The starting design was a 118-residue nanobody modelled against a DUF4258 domain-containing protein from an unclassified member of Candidatus Micrarchaeota. It lay across the target's strands, held mainly by CDR2 and CDR3. The structures were computed, and the effect of each sequence change was inferred from those predictions rather than measured.

Target: MSVELTNFVKILKSKERKIAYTKHAPKRAETRSMSLGIFESDIKNETPVAVVEQKCESLGERKFDVYYRQASGLYHRYVIVLNETIRLITLMRISKDLQKNLVRKR

Starting design: QVQLVQSGGGLVQAGGSLRLSCAASVRISGHVVLGWYRQAPGKQRELVADITVLGQAYYADSGKGRFTISRDNAKNTVYLQMNRLKPEDTAVYYCHALVFAERIEEAWGQGTQVTVSS

In silico complex, binder last:
């Protein structure tokens, strides 16, 4: 698992890849008031806090959930398919109230 | 189910140092951000610092420059080195794990008291 995050980061840094969008991704960004520009900046300039590889039935492609910190307790989750391009499938805001979660401890 | 077991803490004079440790009792798999929160009397629990599996640290302003978070992935352990402690650092300190999976999950340590006297 930690090896996969390290390996994922190395793959992203090894070369520049064009970013592509599925038909639905721009609509999802608009509906969720999220910026594709922030996605592009995150991928190019930031280090993800976590990555989870998903099953992918297409040969030569690997599918990932990638998480980037935006602020304390706020993350973006990007679902991407990686090959010679980075194709954004969807994105969502993970907005956590960590103070509320603390009171449920026990 | 992740269980977090803390050690360290106690009473120290202002200007002193303490090191907190937190270990997972079972193997933490996947994509986990480990960190520390604190709660002073009458205040809400707040983030102090956290760290990724790659060693990338994030610090809240209150301890920035005085506190250092580190992580030993082989031991599933996170440490908080607290230097130049002030009475306002007095709080219960909680270890925290944020697990990124299909859902984001959290786990908390038992808490340890840190008391900084003038």

Residues are numbered sequentially along each chain, not by an antibody scheme. In CDR2, Asp50 formed a salt bridge with target Arg69, while Val53 and Leu54 leaned on the target's N-terminal helix. In CDR3, Phe100 rested on target Val49, Ala50, Tyr67 and Tyr75. All mutations were made in the binder, each time in the best design so far, called the template.

The first design combined p.His31Trp and p.Val53Leu. His31 in CDR1 had grazed target Ala50, Val51 and Val52, and Val53 had met target Leu5. Taken as a pair, the mutations appeared to disfavor predicted binding. No reliable binding geometry emerged. Both side chains grew, so crowding was plausible at either position.

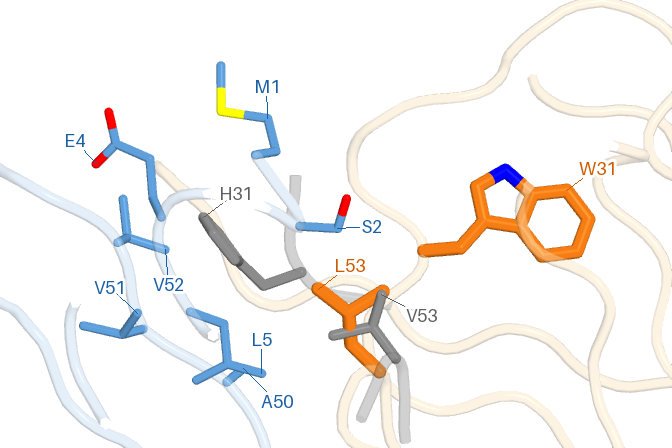
p.His31Trp and p.Val53Leu overlaid on the template's pose near target Leu5 and Ala50, with old side chains gray, new ones orange and target residues blue. Each close-up shows one of several predicted models, with close polar atoms joined by dashes; the description keeps to bonds found in a majority of the models.

Next came p.Val33Glu, p.Val53Gln, p.Leu54Tyr and p.Tyr58Asn. Val33 had brushed target Val49 and Arg69, Val53 and Leu54 had covered target Leu5, and Tyr58 had met target Arg69 and Ser72. The predictions read as a probable large loss in affinity. The binder could not be placed with confidence, perhaps because polar groups had replaced greasy surfaces.

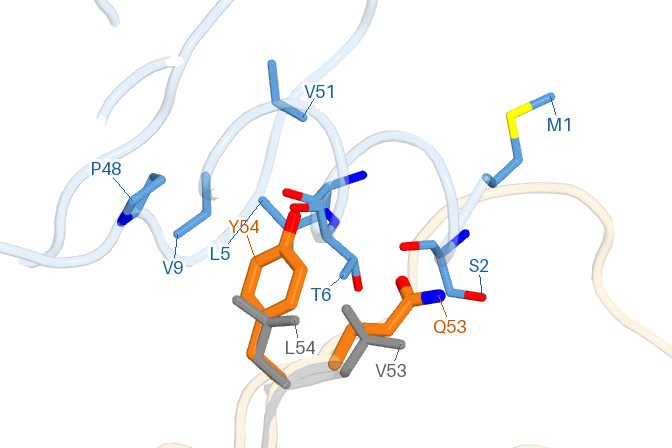
p.Leu54Tyr and p.Val53Gln overlaid on the template's pose near target Leu5 and Thr6.

Another design carried p.Ser29Lys, p.Gly30Pro, p.Gln56Leu and p.Phe100Ser. Ser29 and Gly30 had skimmed target Met1 and Ser2, Gln56 had touched target Thr47, and Phe100 had covered the patch around target Tyr67. This set was expected to weaken the complex greatly, and its placement was uncertain. Serine could hardly replace a phenyl ring, although proline might also have distorted CDR1.

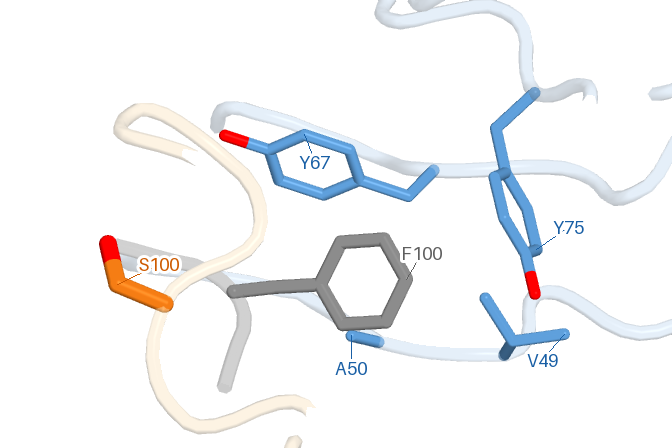
p.Phe100Ser overlaid on the template's pose among target Val49, Ala50, Tyr67 and Tyr75.

The single mutation p.Thr52Asp altered a CDR2 residue lying against target Val49. With it swapped in, the nanobody ended up a weaker predicted binder. Asp52 still met that valine, but the pose shifted. Binder residues 31 and 104 gained contacts, while CDR2 lost touches on target Leu5, Thr6 and Thr47. A carboxylate, costly to strip of water, probably suited a hydrocarbon neighbor poorly.

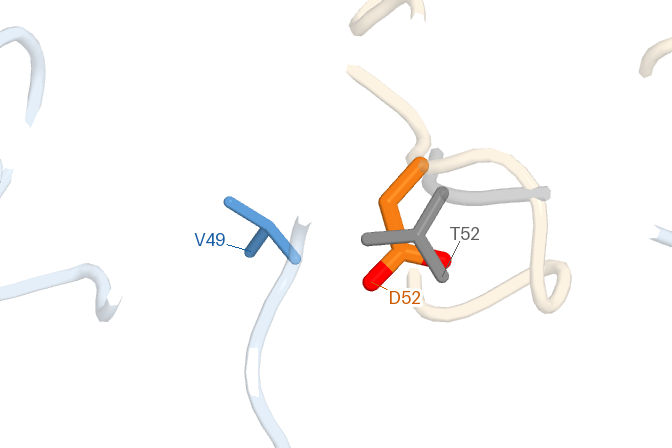
p.Thr52Asp beside target Val49.

The mutations p.Gly30Met, p.Val53Ala, p.Tyr58Ser and p.Phe100Leu changed residues that had faced, respectively, target Ser2, Leu5, Arg69 and the Tyr67 patch. Taken together, they appeared to disfavor binding strongly in the prediction. No dependable pose was found. Trimming several packing side chains at once may have left too little surface to hold the target.

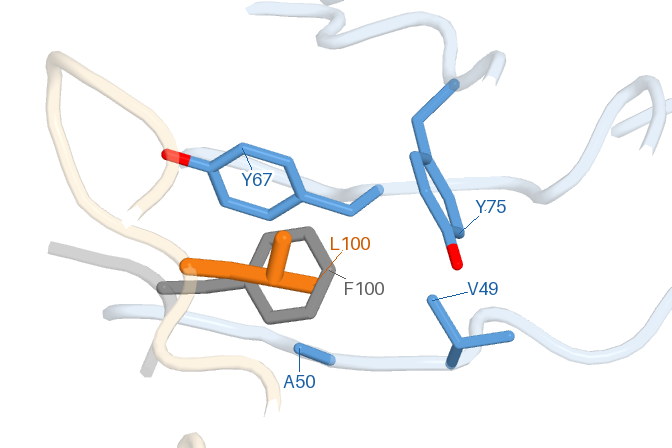
p.Phe100Leu with target Val49, Ala50, Tyr67 and Tyr75.

A further design joined p.Gly30Ser, p.Val33Pro, p.Ala101Glu and p.Ile104Leu. Gly30 and Val33 had made glancing contacts, Ala101 had grazed target Val52 and Tyr67, and Ile104 had sat on target Ile94. The computed result pointed to a steep loss in affinity. The complex was left unresolved. Proline might have disrupted backbone hydrogen bonding, or glutamate might have fitted its nonpolar surroundings badly.

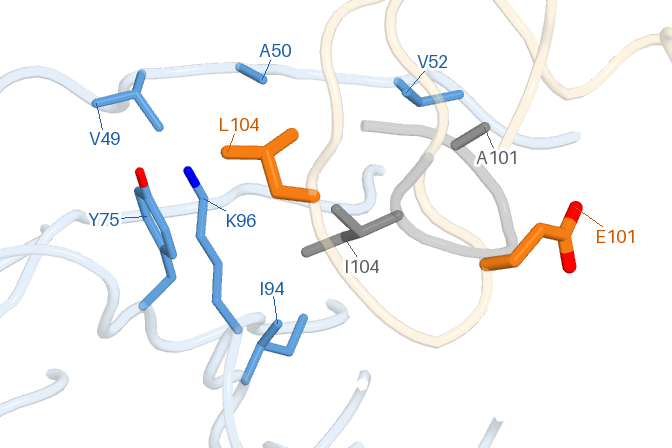
p.Ile104Leu and p.Ala101Glu near target Val52 and Ile94.

The mutation p.His31Gln returned to the histidine that had only skirted target residues 50 to 52. It was expected to strengthen the complex. Gln31 pressed against target Ala50 and hydrogen-bonded to the backbone of target Val51. The pose shifted, bringing binder Tyr37 onto target Lys96 and binder Ile104 onto target Tyr67. A slender, flexible amide probably reached the strand's backbone where a ring could not. This design became the template.

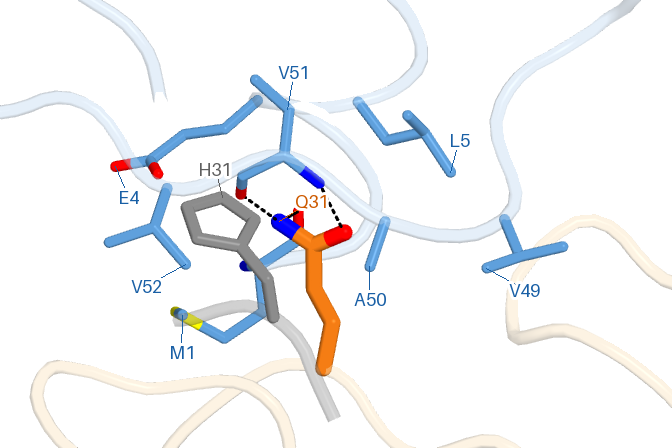
p.His31Gln beside target Ala50, Val51 and Val52.

CDR3 then received p.Glu102Asn, p.Arg103Lys, p.Ile104Met and p.Glu105Asp. Glu102 and Arg103 had lacked lasting contacts, Ile104 had met target Tyr67 and Ile94, and Glu105 had brushed target Gln99. With these in place, the nanobody was predicted to bind much like the template, which was retained. In a shifted pose, the backbones of Asn102 and Ala101 hydrogen-bonded to target Arg77 and Tyr67, respectively, while Met104 kept only Ile94. Gains and losses may have cancelled.

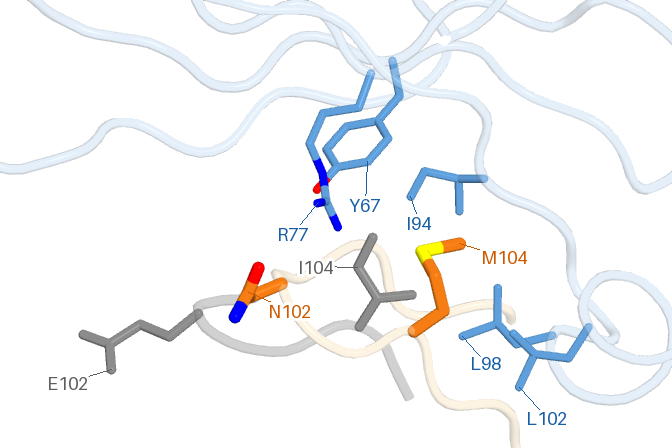
p.Ile104Met and p.Glu102Asn near target Tyr67, Arg77 and Ile94.

The next design held p.Gly30Ile, p.Leu54Val, p.Tyr58Glu and p.Ile104Asn. Gly30 had no persistent partner, Leu54 had lain on target Leu5, Tyr58 on target Arg69, and Ile104 on target Tyr67 and Ile94. As a group, the mutations appeared to disfavor modelled binding sharply. Ile30 reached target Ser2, Val54 moved to target Met1, and Glu58 stayed against Arg69. Asn104 hydrogen-bonded to Tyr67 but left Ile94, and binder Val33 traded target Val49 for Tyr75. The new contacts apparently did not repay the lost hydrophobic packing.

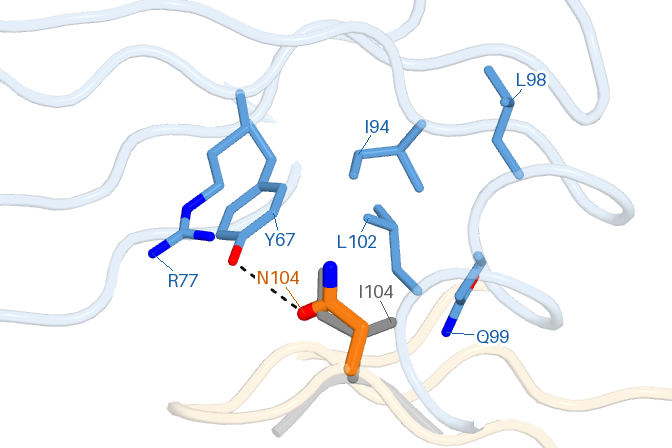
p.Ile104Asn near target Tyr67 and Ile94.

In another, p.Leu54Tyr accompanied p.Leu98Arg, p.Phe100Ile and p.Arg103Gly. Leu54 had touched target Leu5, binder Leu98 target Tyr75, and Phe100 target Val49, Ala50 and Tyr67, while Arg103 had no regular partner. The predictions suggested a severe loss in affinity and offered no trustworthy pose. Adding a charge and removing a ring may have spoiled the nonpolar face of CDR3.

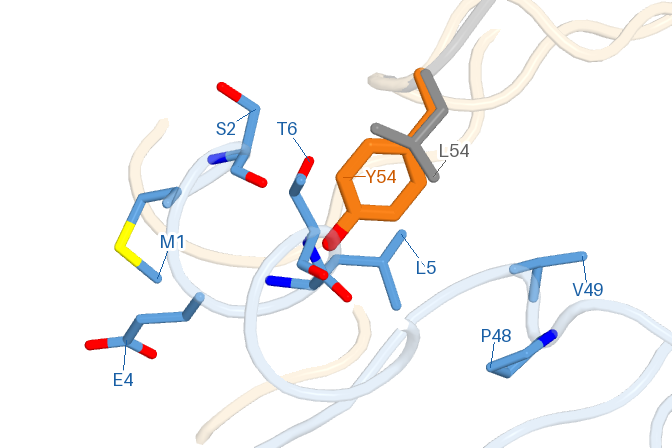
p.Leu54Tyr overlaid on the template's pose near target Leu5 and Thr6.

The set p.Val33Glu, p.Thr52Arg, p.His96Pro and p.Glu105Ser followed. Val33 and Thr52 had both rested on target Val49, while His96 and Glu105 had grazed target Lys96 and Gln99. The complex was expected to be much weaker, and no arrangement was convincing. Charges around the valine were a likely burden, as was proline at the base of CDR3.

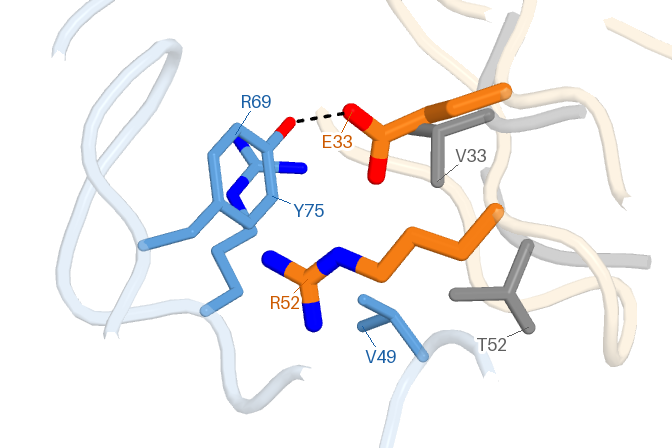
p.Val33Glu and p.Thr52Arg near target Val49, Arg69 and Tyr75.

Then came p.Val32Thr, p.Thr52Ser, p.Tyr58His and p.Glu105Ile. Val32 had made no sustained contact, Thr52 had met target Val49, Tyr58 target Arg69, and Glu105, faintly, target Gln99. With these swapped in, the nanobody ended up a stronger predicted binder and became the template. Ser52 and His58 kept their partners, Thr32 and Ile105 had no steady ones, and binder Glu106 let go of target Lys96. The contacts did not explain the gain, and no single mutation could be credited.

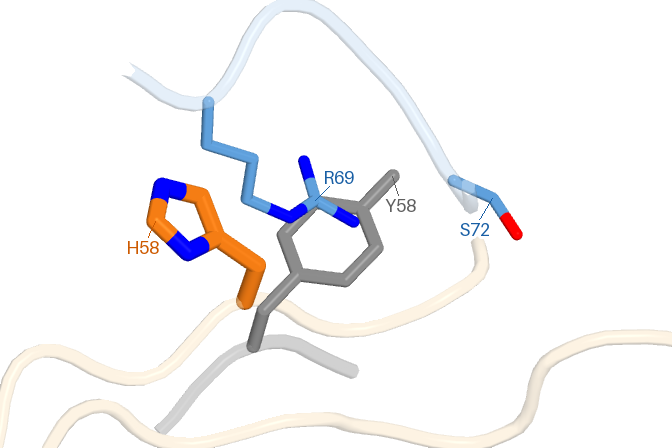
p.Tyr58His beside target Arg69 and Ser72.

The pair p.Asp50Tyr and p.Val53Ile replaced the aspartate bridged to target Arg69 and a valine now touching target Ser2. Taken together, they appeared to disfavor predicted binding heavily. The binder found no secure placement. Tyrosine could not supply the salt bridge, which was the likeliest cause, though the larger isoleucine may have contributed.

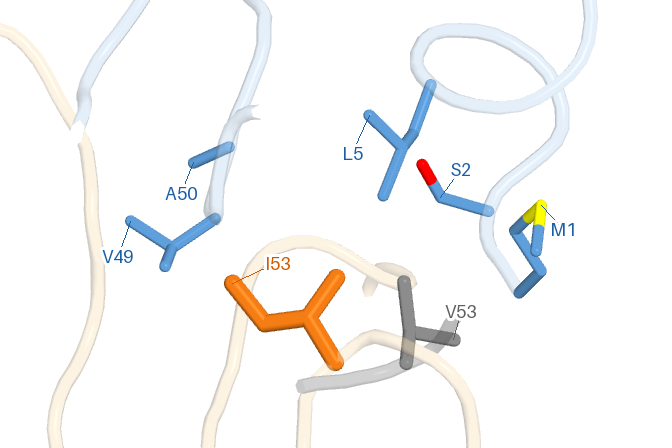
p.Val53Ile overlaid on the template's pose near target Met1, Ser2 and Leu5.

With p.Ser52Phe and p.Arg103Trp, aromatic rings replaced the serine on target Val49 and an arginine skimming target Leu102. The modelling indicated a probable large loss in affinity. Phe52 touched target Val49 and Arg69, Trp103 only brushed target Gln99 and Val103, and binder Gln31 lost contact with target Leu5. Bulk at position 52 may have disturbed the seating of neighboring residues.

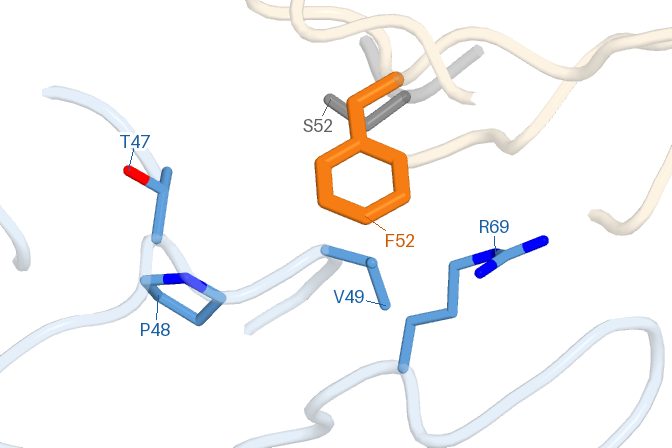
p.Ser52Phe near target Val49 and Arg69.

The mutations p.Leu54Phe and p.Ala101Ser changed the leucine on target Leu5 and the alanine just reaching target Val52. They were expected to weaken the complex. Phe54 kept Leu5 and added target Thr47, while Ser101 remained marginal. These contacts gave no clear reason for the decline.

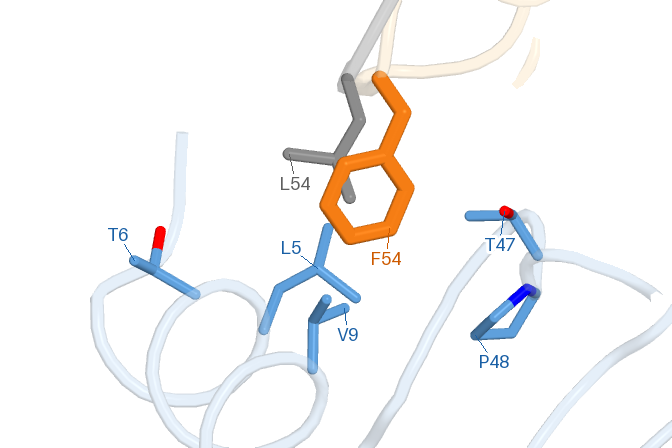
p.Leu54Phe near target Leu5 and Thr47.

Another design paired p.Ile28Thr with p.Arg103Lys. Ile28 in CDR1 had no steady partner, and Arg103 had grazed target Leu102. With both exchanged, the nanobody came out a stronger binder in the prediction and became the template. Neither new side chain held the target, although binder Val53 gained contact with target Met1. The benefit may have been indirect, through loop conformation.

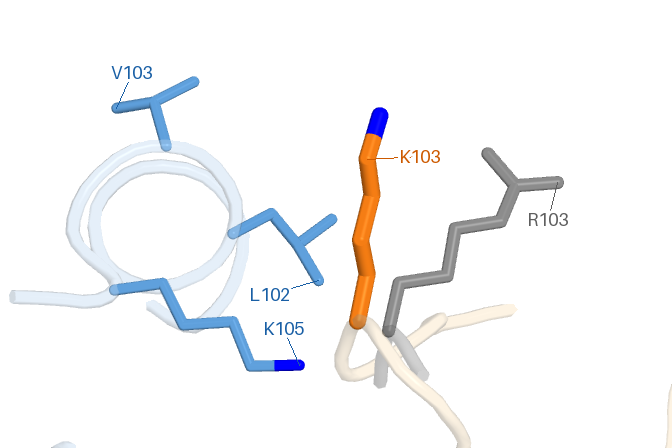
p.Arg103Lys near target Leu102, Val103 and Lys105.

The pair p.Asp50Glu and p.Leu54Ala lengthened the acid bridged to target Arg69 and shortened the leucine on target Met1 and Leu5. Taken together, they appeared to disfavor computed binding. Glu50 preserved the salt bridge, but Ala54 kept only Met1. Binder Gln31 lost its hydrogen bond to target Ser2 and its contact with Leu5, and binder Gln56 lost its hydrogen bond to the backbone of target Thr47. Either the longer acid or the missing leucine bulk could have loosened this edge.

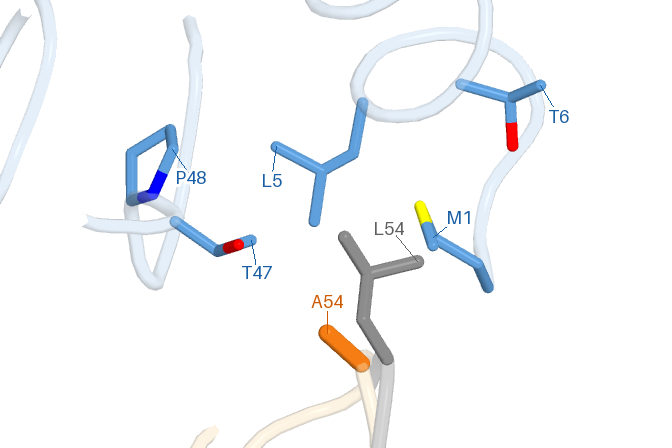
p.Leu54Ala near target Met1, Leu5 and Thr47.

The best design overall was therefore the one completed by p.Ile28Thr and p.Arg103Lys, carrying forward p.His31Gln, p.Val32Thr, p.Thr52Ser, p.Tyr58His and p.Glu105Ile. It was predicted to bind far better than the start, with a confidently modelled interface.

Final design: QVQLVQSGGGLVQAGGSLRLSCAASVRTSGQTVLGWYRQAPGKQRELVADISVLGQAHYADSGKGRFTISRDNAKNTVYLQMNRLKPEDTAVYYCHALVFAEKIIEAWGQGTQVTVSS

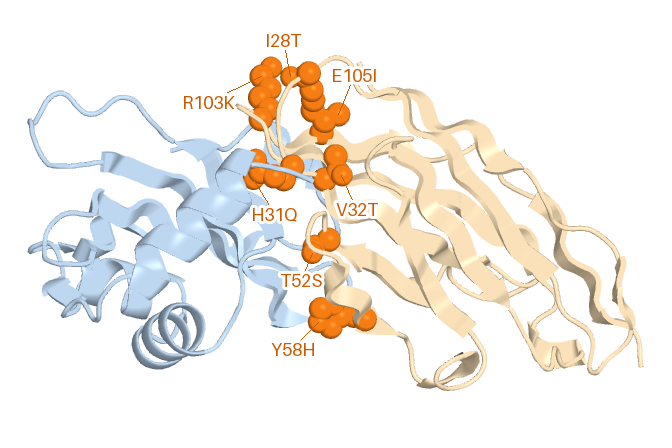
The final complex, with the target pale blue, the binder pale orange and the side chains that differ from the start as orange spheres.

Against this target, the predictions favored a largely nonpolar interface with a few well-placed polar anchors. Binder Phe100 covered target Val49, Ala50, Tyr67 and Tyr75, supported by binder Leu98 on Tyr75 and Ile104 on Tyr67 and Ile94. Binder Val33 met target Val49, and the aliphatic Val53 and Leu54 held the target's N-terminus. The anchors were binder Asp50, paired with target Arg69, and Gln31 and Gln56, bonded to the backbones of target Val51 and Thr47. Position 52 did best with a small, uncharged side chain, and position 58 with a ring against Arg69.

The predictions argued against charge or bulk beside target Val49, loss of the acid at binder position 50, replacement of Phe100 or Leu54, and prolines in the loops. Only the benefit of Gln31 and the cost of Asp52 were isolated by single mutations, so the other preferences remained inferences from grouped changes.